# Mutating a minibinder against a Mytilus C1q domain-containing protein

The target is a C1q domain-containing protein from the mussel Mytilus, and the sequence used here may cover just one domain of it.

Target sequence: MNIPWFCSFISILALTDVLASEKNKCSEAESDLMKYIKWQMEISKGGCNSPTPQKCQCKTKEGRTIAFQIMLNAAMKNLPKEAVVKFDKVITNIGGAYNPSTGKFTCPEDGVYSFAWTTMTYSGSRFNSEFVVDGTIKAYNFNIAGNSHRSSSQTAVVELKKGNKAWIRTYSTHGFLIEGRWSSFSGFNI

The site combines a helical region, including target E30, L33, M34, I37 and M41, with a set of strands, including Y140 to I144, R150 to E159 and F188. The binder has 63 residues and lays two helices against this surface.

Starting binder: SKISRLILETLISEFKQGKKMIKEMKEEAKGDPEYQKEVEEYEKQNVKQFIENVSLVLKADKK

Folding the sequences together gives this model.
């Protein structure tokens, strides 16, 4: 049975409630969700790779390119709870939407954005963080190192309007964040 | 689209790695009830985040 794209949103929302409420009963529902995602990816691949090139064109961006990649100049430790993690080593800042003085991205035009952040911490330490939009938590990235240094990465996909701000903040009052290319914050419009 | 496909592949990989790390966090949280509670909440949010991320990528690809 072929399920249209818009009917798939209803199925995904129903699975969200099941998976959020009953983790022990979610293993079979999770497997079905993975199969559904893989099926959706195959449909998207086929539509873009059709033998009629003028009808099958890869979707091009209609707005300007917004993209940034920021790292750390210095390690951070002992930040207070909910402190902005100010990534300040600018690698890329196309569109100028990231401000390294504040550690915040300001959305320059409406759209769907993909953000990613990687935290690296020392062995025996932790660094738990949150991705927020205008102070509302959208995603977490908990990193707890055991006997060796550990890296943890998360992606947050959000719909933003012009003027929305997005940033990384601490979840708790402790931990180490390792500088350089070991810890980073990036984003781009889809 | 190719961008949406790459993002979905990344989301799947991160979700699998997150589940592995959560199992390790549960071991480290033994004997710390407050931390155990935080790890359990993070586990629930990790599932919710994955589903919400996938939904928005598919929405963006539909446009």
């Amino acid at each position: 049975m072929n399920i249209p794209w818009f009917c798939s949103f209803i199925s995904i929302l129903a699975l969200t409630d099941v998976l959020a409420s009953e983790k022990n009963k979610c293993s079979e529902a999770e497997s079905d969700l993975m199969k559904y995602i893989k099926w959706q990816m195959e449909i998207s691949k086929g539509g873009c790779n059709s033998p009629t090139p003028q009808k099958c064109q890869c979707k091009t961006k209609e707005g300007r390119t917004i993209a940034f990649q920021i790292m750390l100049n210095a390690a951070m430790k002992n930040l207070p709870k909910e402190a902005v993690v100010k990534f300040d080593k600018v690698i890329t800042n196309i569109g100028g939407a990231y401000n390294p003085s504040t550690g915040k991205f300001t959305c320059p035009e409406d759209g769907v954005y993909s953000f990613a952040w990687t935290t690296m911490t020392y062995s025996g330490s932790r660094f738990n963080s949150e991705f927020v939009v205008d102070g509302t938590i959208k995603a977490y990235n908990f990193n707890i190192a055991g006997n060796s240094h550990r890296s943890s990465s998360q992606t947050a996909v959000v719909e933003l309007k012009k003027g929305n701000k997005a940033w990384i903040r601490t979840y708790s009052t402790h931990g180490f964040l390792i500088e350089g290319r070991w810890s980073s914050f990036s984003g781009f419009n889809i | 689209s190719k961008i949406s496909r790459l993002i979905l592949e990344t989301l799947i990989s991160e979700f699998k790695q997150g589940k592995k790390m959560i199992k390790e966090m549960k071991e480290e949280a033994k004997g710390d009830p407050e931390y155990q509670k935080e790890v359990e909440e993070y586990e629930k949010q990790n599932v919710k985040q994955f589903i919400e991320n996938v939904s928005l990528v598919l929405k963006a690809d539909k446009k």

All structures and changes in binding described here come from computational prediction, with nothing measured in the lab. Each variant is built on, and compared with, the best design so far, called the incumbent. Mutations always refer to the binder.

## I7M/K62R

I7M/K62R is predicted to improve binding. In helix 1, M7 keeps the contacts isoleucine makes with target F188 and I190, and its flexible side chain may fit that hydrophobic patch more comfortably. Near the end of helix 2, K62 lies against target W5 and F9, whereas R62 finds no consistent partner in this model.

Elsewhere, binder Q49 gains hydrogen bonds to target Q154 and the T155 backbone. These could explain the gain, but neither mutation can be singled out. Both carry forward.

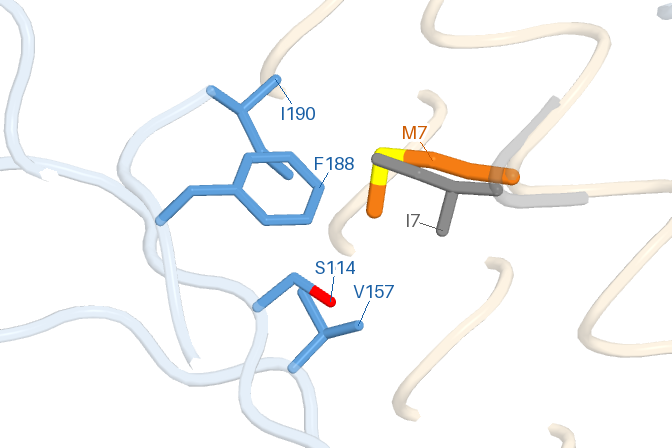
I7M beside target S114, V157, F188 and I190, with the old side chain gray, the new one orange and target residues blue. Here and below, any dashes link polar atoms that lie close in one sampled model; the text goes by what most predictions agree on, which may be fewer bonds.

## I12V/G18S/A60V

This variant scores above the incumbent. V12 in helix 1 still meets target M34 and I37, and V60 in helix 2 covers target V112 and I190 as alanine does, with more hydrophobic bulk. The new interaction is at helix 1 position 18, where glycine has no regular contact and serine hydrogen-bonds to target Q154.

That bond is a plausible contributor, although the pose also shifts and binder Q49 loses its bond to the T155 backbone. All three mutations are kept.

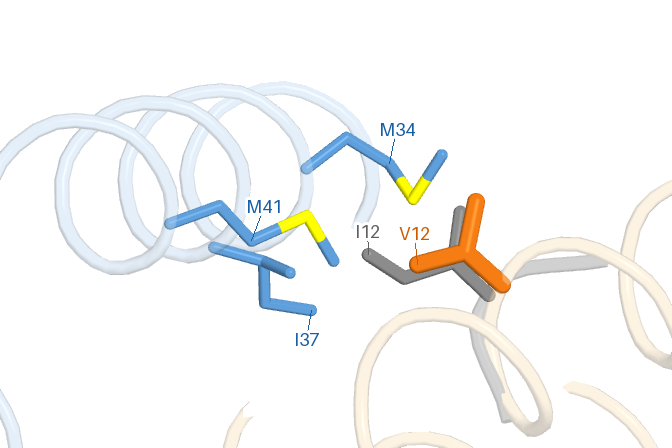
I12V with target M34, I37 and M41.

## S18E/L56F

S18E/L56F is computed to be strongly unfavorable. E18 gives up the serine's hydrogen bond and only grazes target F142 and S152 to Q154, suggesting that a longer, charged side chain fits poorly here. In helix 2, F56 retains the leucine's contacts with target V157 and V158 and also reaches E159.

Binder K63 gains a salt bridge to E159, but M7 and M21 lose touch with target I190 and S152, respectively. The incumbent stays.

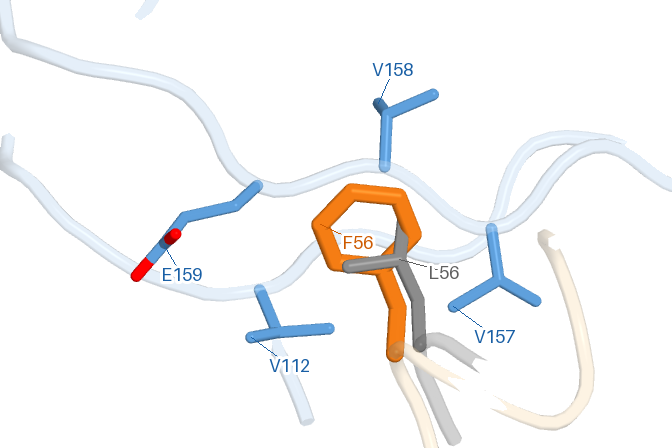
L56F with target V112, V157, V158 and E159.

## M25E/E38M/L58T

The triple mutant scores far below the incumbent and is dropped. M25 in helix 1 spans target F142 and I144, while E25 holds only I144 and puts a charge beside a hydrophobic surface. In helix 2, M38 adds target F142 to the glutamate's contact with Y171, and T58 loses the leucine's contact with Q40.

The binder also moves, separating its V12 from target M34 and its M21 from S152. Whatever M38 offers apparently cannot offset the rest.

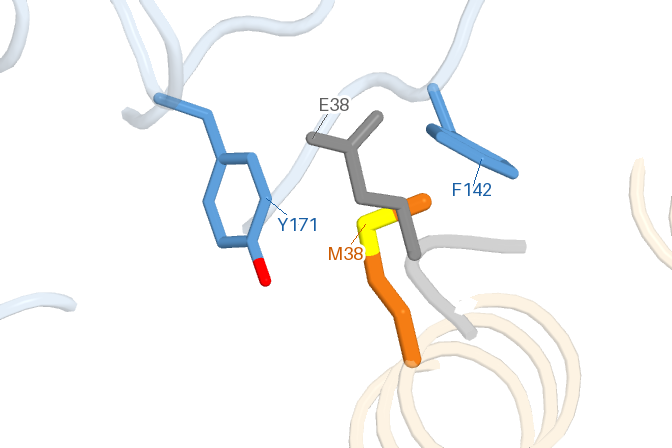
E38M with target F142 and Y171.

## E28M/E34K

This pair is computed to be favorable. E28 in helix 1 only brushes target I144, whereas M28 settles against it, a sensible match of two nonpolar side chains. Position 34 in helix 2 has no persistent target contact as either glutamate or lysine.

Binder K19 also comes to rest against target E30, while Y35 leaves target R126. Better coverage of I144 is the simplest explanation, though the charge reversal could act indirectly. Both mutations join the incumbent.

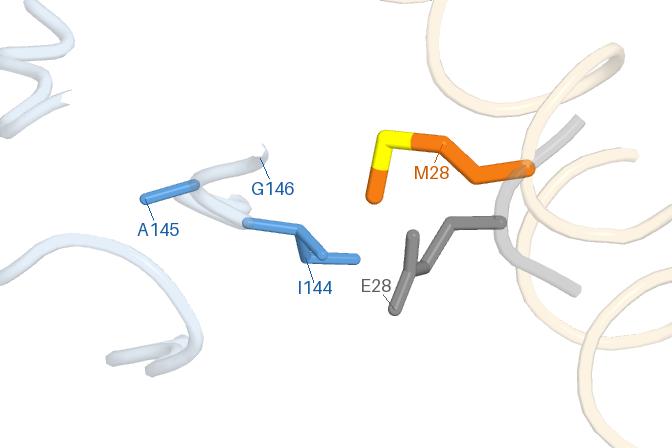
E28M with target I144, A145 and G146.

## S4L/K63S

S4L/K63S scores about level with the incumbent. S4, early in helix 1, has no lasting contact, and leucine there only skims target I190. At the binder's C terminus, S63 loses the backbone hydrogen bond that K63 makes with target K59. Both ends seem tolerant, unless the effects cancel. Neither mutation is kept.

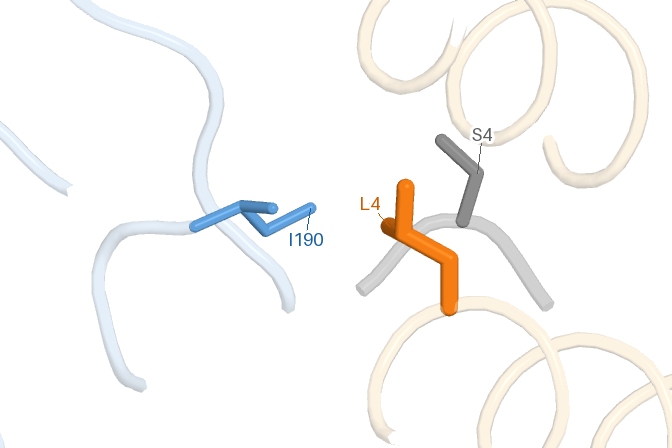
S4L with target I190.

## Q49D/D61A

Q49D/D61A is predicted to impair binding severely. In the incumbent, Q49 of helix 2 touches target A139 and hydrogen-bonds to Q154 and the backbones of Y140 and T155. Aspartate is shorter and lacks the amide donor, and it makes only glancing contact with K138 to Y140. Binder S18 loses its bond to Q154 as well.

D61A merely trades a faint contact with target K59 for one with S44, so the lost polar network is the likelier cause. The variant is discarded.

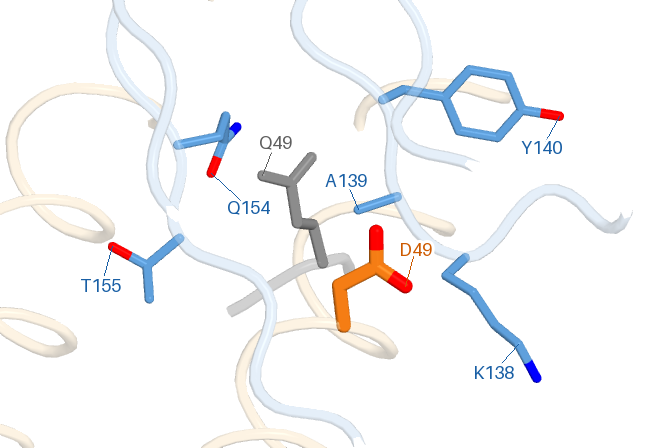
Q49D with target K138, A139, Y140, Q154 and T155.

## S18I/R62K

Here the design scores well below the incumbent, a large drop. I18 touches target Q154 but has no hydroxyl to bond with it. R62, which in the incumbent now rests on target F9 and makes a backbone hydrogen bond to target K59, gives way to a lysine that hardly reaches K59. Binder K19 also loses packing against target E30.

Together with S18E, this suggests that position 18 prefers a small polar residue, though neither variant isolates it. S18 and R62 remain.

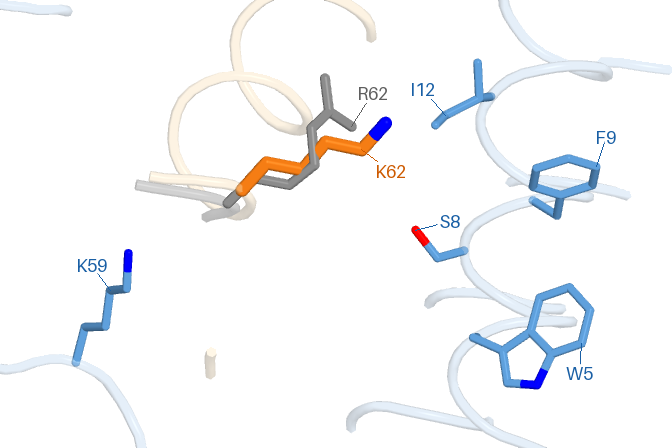
R62K with target W5, S8, F9, I12 and K59.

## L8A/M21E/Q45N

These mutations are computed to be roughly neutral. In helix 1, A8 retains little of the leucine's contact with target M41, and E21 only grazes R150 to S152, where methionine lies against R150 and S152. N45 in helix 2 meets target Y140 just as glutamine does.

The contacts do not explain why thinner packing costs so little, but these side chains appear replaceable. The incumbent is unchanged.

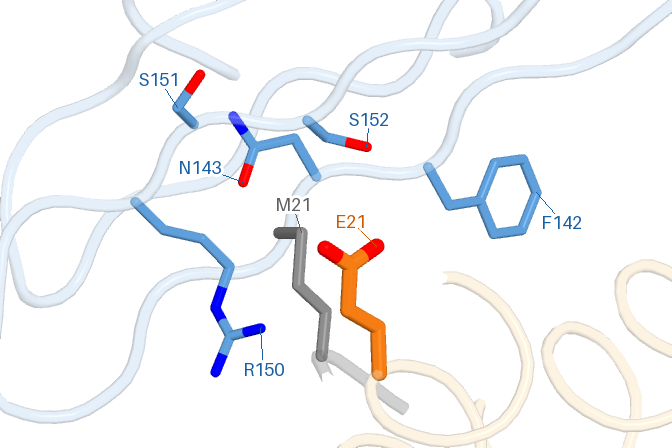
M21E with target F142, N143, R150, S151 and S152.

## E9N/F50L

E9N/F50L is predicted to leave binding essentially unchanged. Helix 1 position 9 is at the margin of target M41 with either residue. In helix 2, F50 covers target L33, M34 and I37, and leucine keeps L33 and I37. An aliphatic side chain therefore seems adequate on this hydrophobic face. The pair is not adopted.

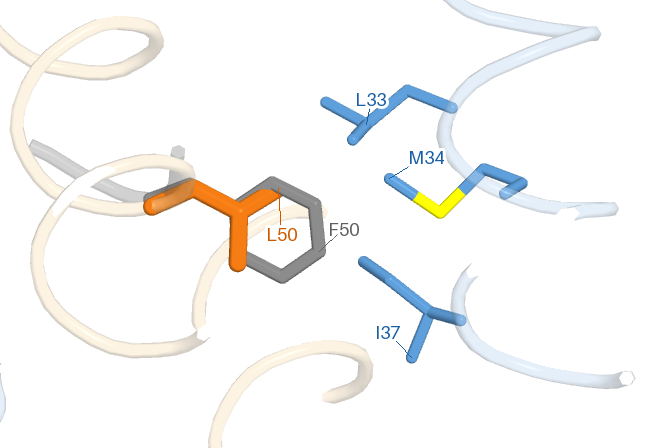
F50L with target L33, M34 and I37.

## M28R/Y35F

The result scores about the same as the incumbent, which is retained. R28 replaces the methionine's packing against target I144 with a hydrogen bond to that residue's backbone, so position 28 may have more than one useful way to engage it. F35 in helix 2 contacts I144 as tyrosine does, suggesting that the hydroxyl matters little.

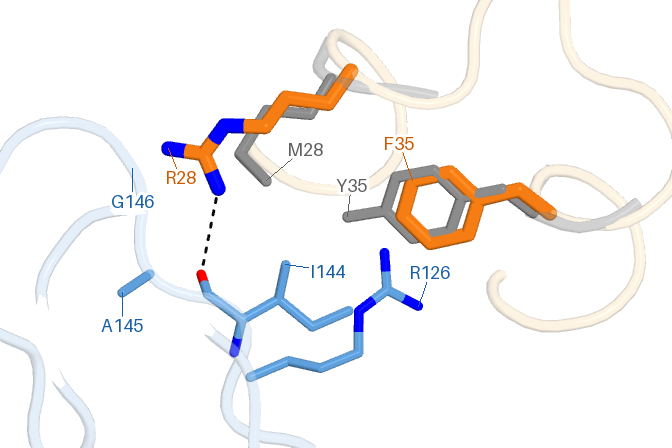
M28R and Y35F with target R126, I144, A145 and G146.

## Y42T/K44R

This helix 2 pair is computed to be highly unfavorable. Y42 lies along target Y140, N141 and F142, and hydrogen-bonds to the F142 backbone and to Q154. The much smaller threonine keeps only a packing contact with F142. Binder S18 also loses Q154, and M21 loses target R150 and S152.

K44R stays peripheral, adding a faint contact with target C26 to one with K23. Removing the tyrosine probably does most of the damage, and the variant is set aside.

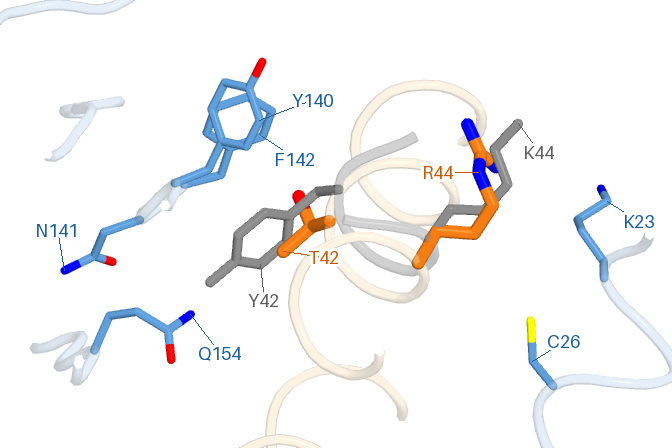
Y42T and K44R with target K23, C26, Y140, N141, F142 and Q154.

## M7Y/L58F

M7Y/L58F scores below the incumbent. Y7 keeps target F188, gives up I190, reaches V157 and hydrogen-bonds to S114. L58 only brushes target I12 and Y36, while F58 sits against Y36, I37 and Q40.

Despite these additions, binder S18 loses its bond to target Q154, and Q49 its bond to the Y140 backbone. The larger rings may nudge the central polar groups out of alignment. Neither is carried forward.

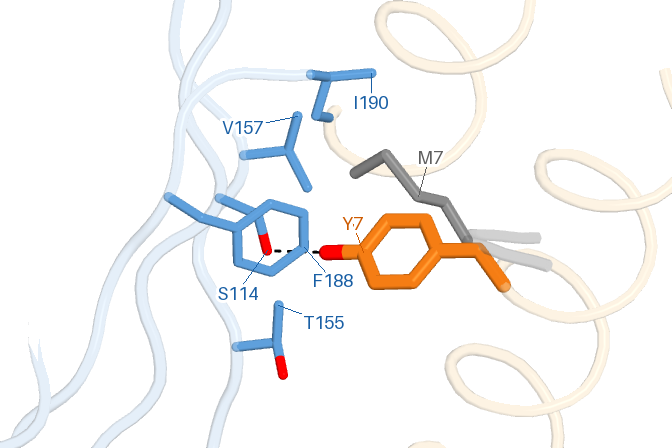
M7Y with target S114, T155, V157, F188 and I190.

## K16I/E24R/M25L

These helix 1 mutations are predicted to impair binding sharply. I16 loses the lysine's contact with target M34. E24R turns a salt bridge with target R150 into a close approach of positive charges. L25 keeps I144 but misses F142, as E25 does, so methionine's reach may matter as well as its hydrophobicity.

The pose shifts, and binder L8, V12 and F15 lose contacts with the target's helical region. Repulsion is a likely contributor, but its share is unknown. The incumbent holds.

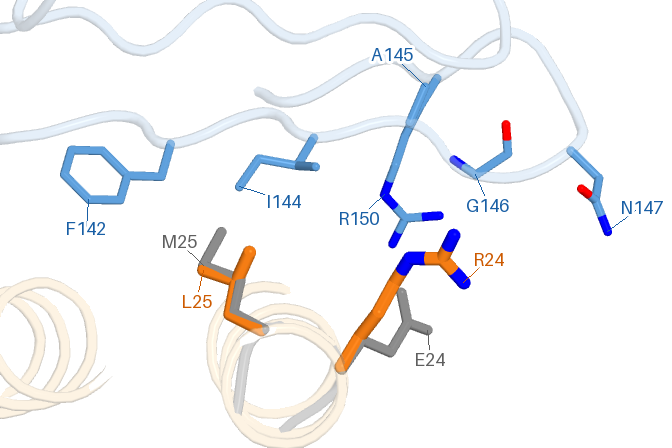
M25L and E24R with target F142, I144, A145, G146, N147 and R150, the old binder laid onto the new pose.

## R5A/N53G/L58Y

This combination scores far below the incumbent and is not kept. A5 in helix 1 loses the arginine's contact with target K45 and only skims Q40 and S44. N53 in helix 2 lies against target A156 and V157 and hydrogen-bonds to the T155 and V157 backbones. Glycine leaves just a trace of contact with V157 and may also weaken the helix.

Y58 reaches target D32 and Y36, but the binder shifts, gaining some strand contacts while L8, V12 and F15 again lose helical ones. Loss of the asparagine is a plausible cause, though it is not tested alone.

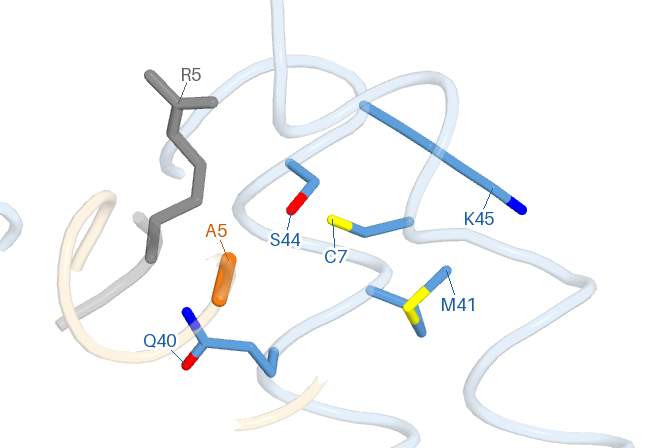
R5A with target C7, Q40, M41, S44 and K45.

## The resulting design and what the target favors

The best design carries I7M/I12V/G18S/E28M/E34K/A60V/K62R. It scores far above the starting binder, and its interface is predicted with confidence.

Final binder: SKISRLMLETLVSEFKQSKKMIKEMKEMAKGDPKYQKEVEEYEKQNVKQFIENVSLVLKVDRK

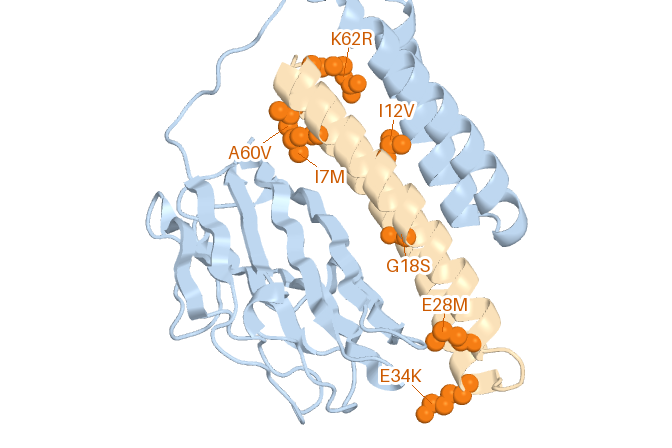
The final complex, with the target pale blue, the binder pale orange and side chains that differ from the start as orange spheres.

The predictions favor a polar center against the target's strands. Binder S18, Y42 and Q49 converge on target Q154, while Y42, Q49 and N53 bond to the strand backbone, as does the untested E14. That points to a small hydroxyl residue at 18, tyrosine at 42 and amides at 49 and 53, with the caveat that every mutation was tested alongside others.

Around that center, the models favor hydrophobic side chains: M7 and V60 at the patch formed by target V112, F188 and I190, V12 and phenylalanine or leucine at 50 against the helical face, and M25 across F142 and I144. Position 24 appears to want an acid facing target R150, and position 28 accepts methionine or arginine. Binder positions 4, 8, 9, 21, 45 and 63 look more forgiving.

The changes to avoid, going by these predictions, are shortening the central hydrogen-bonding side chains, enlarging S18, placing a positive charge beside R150, and adding peripheral bulk at the expense of the central hydrogen bonds.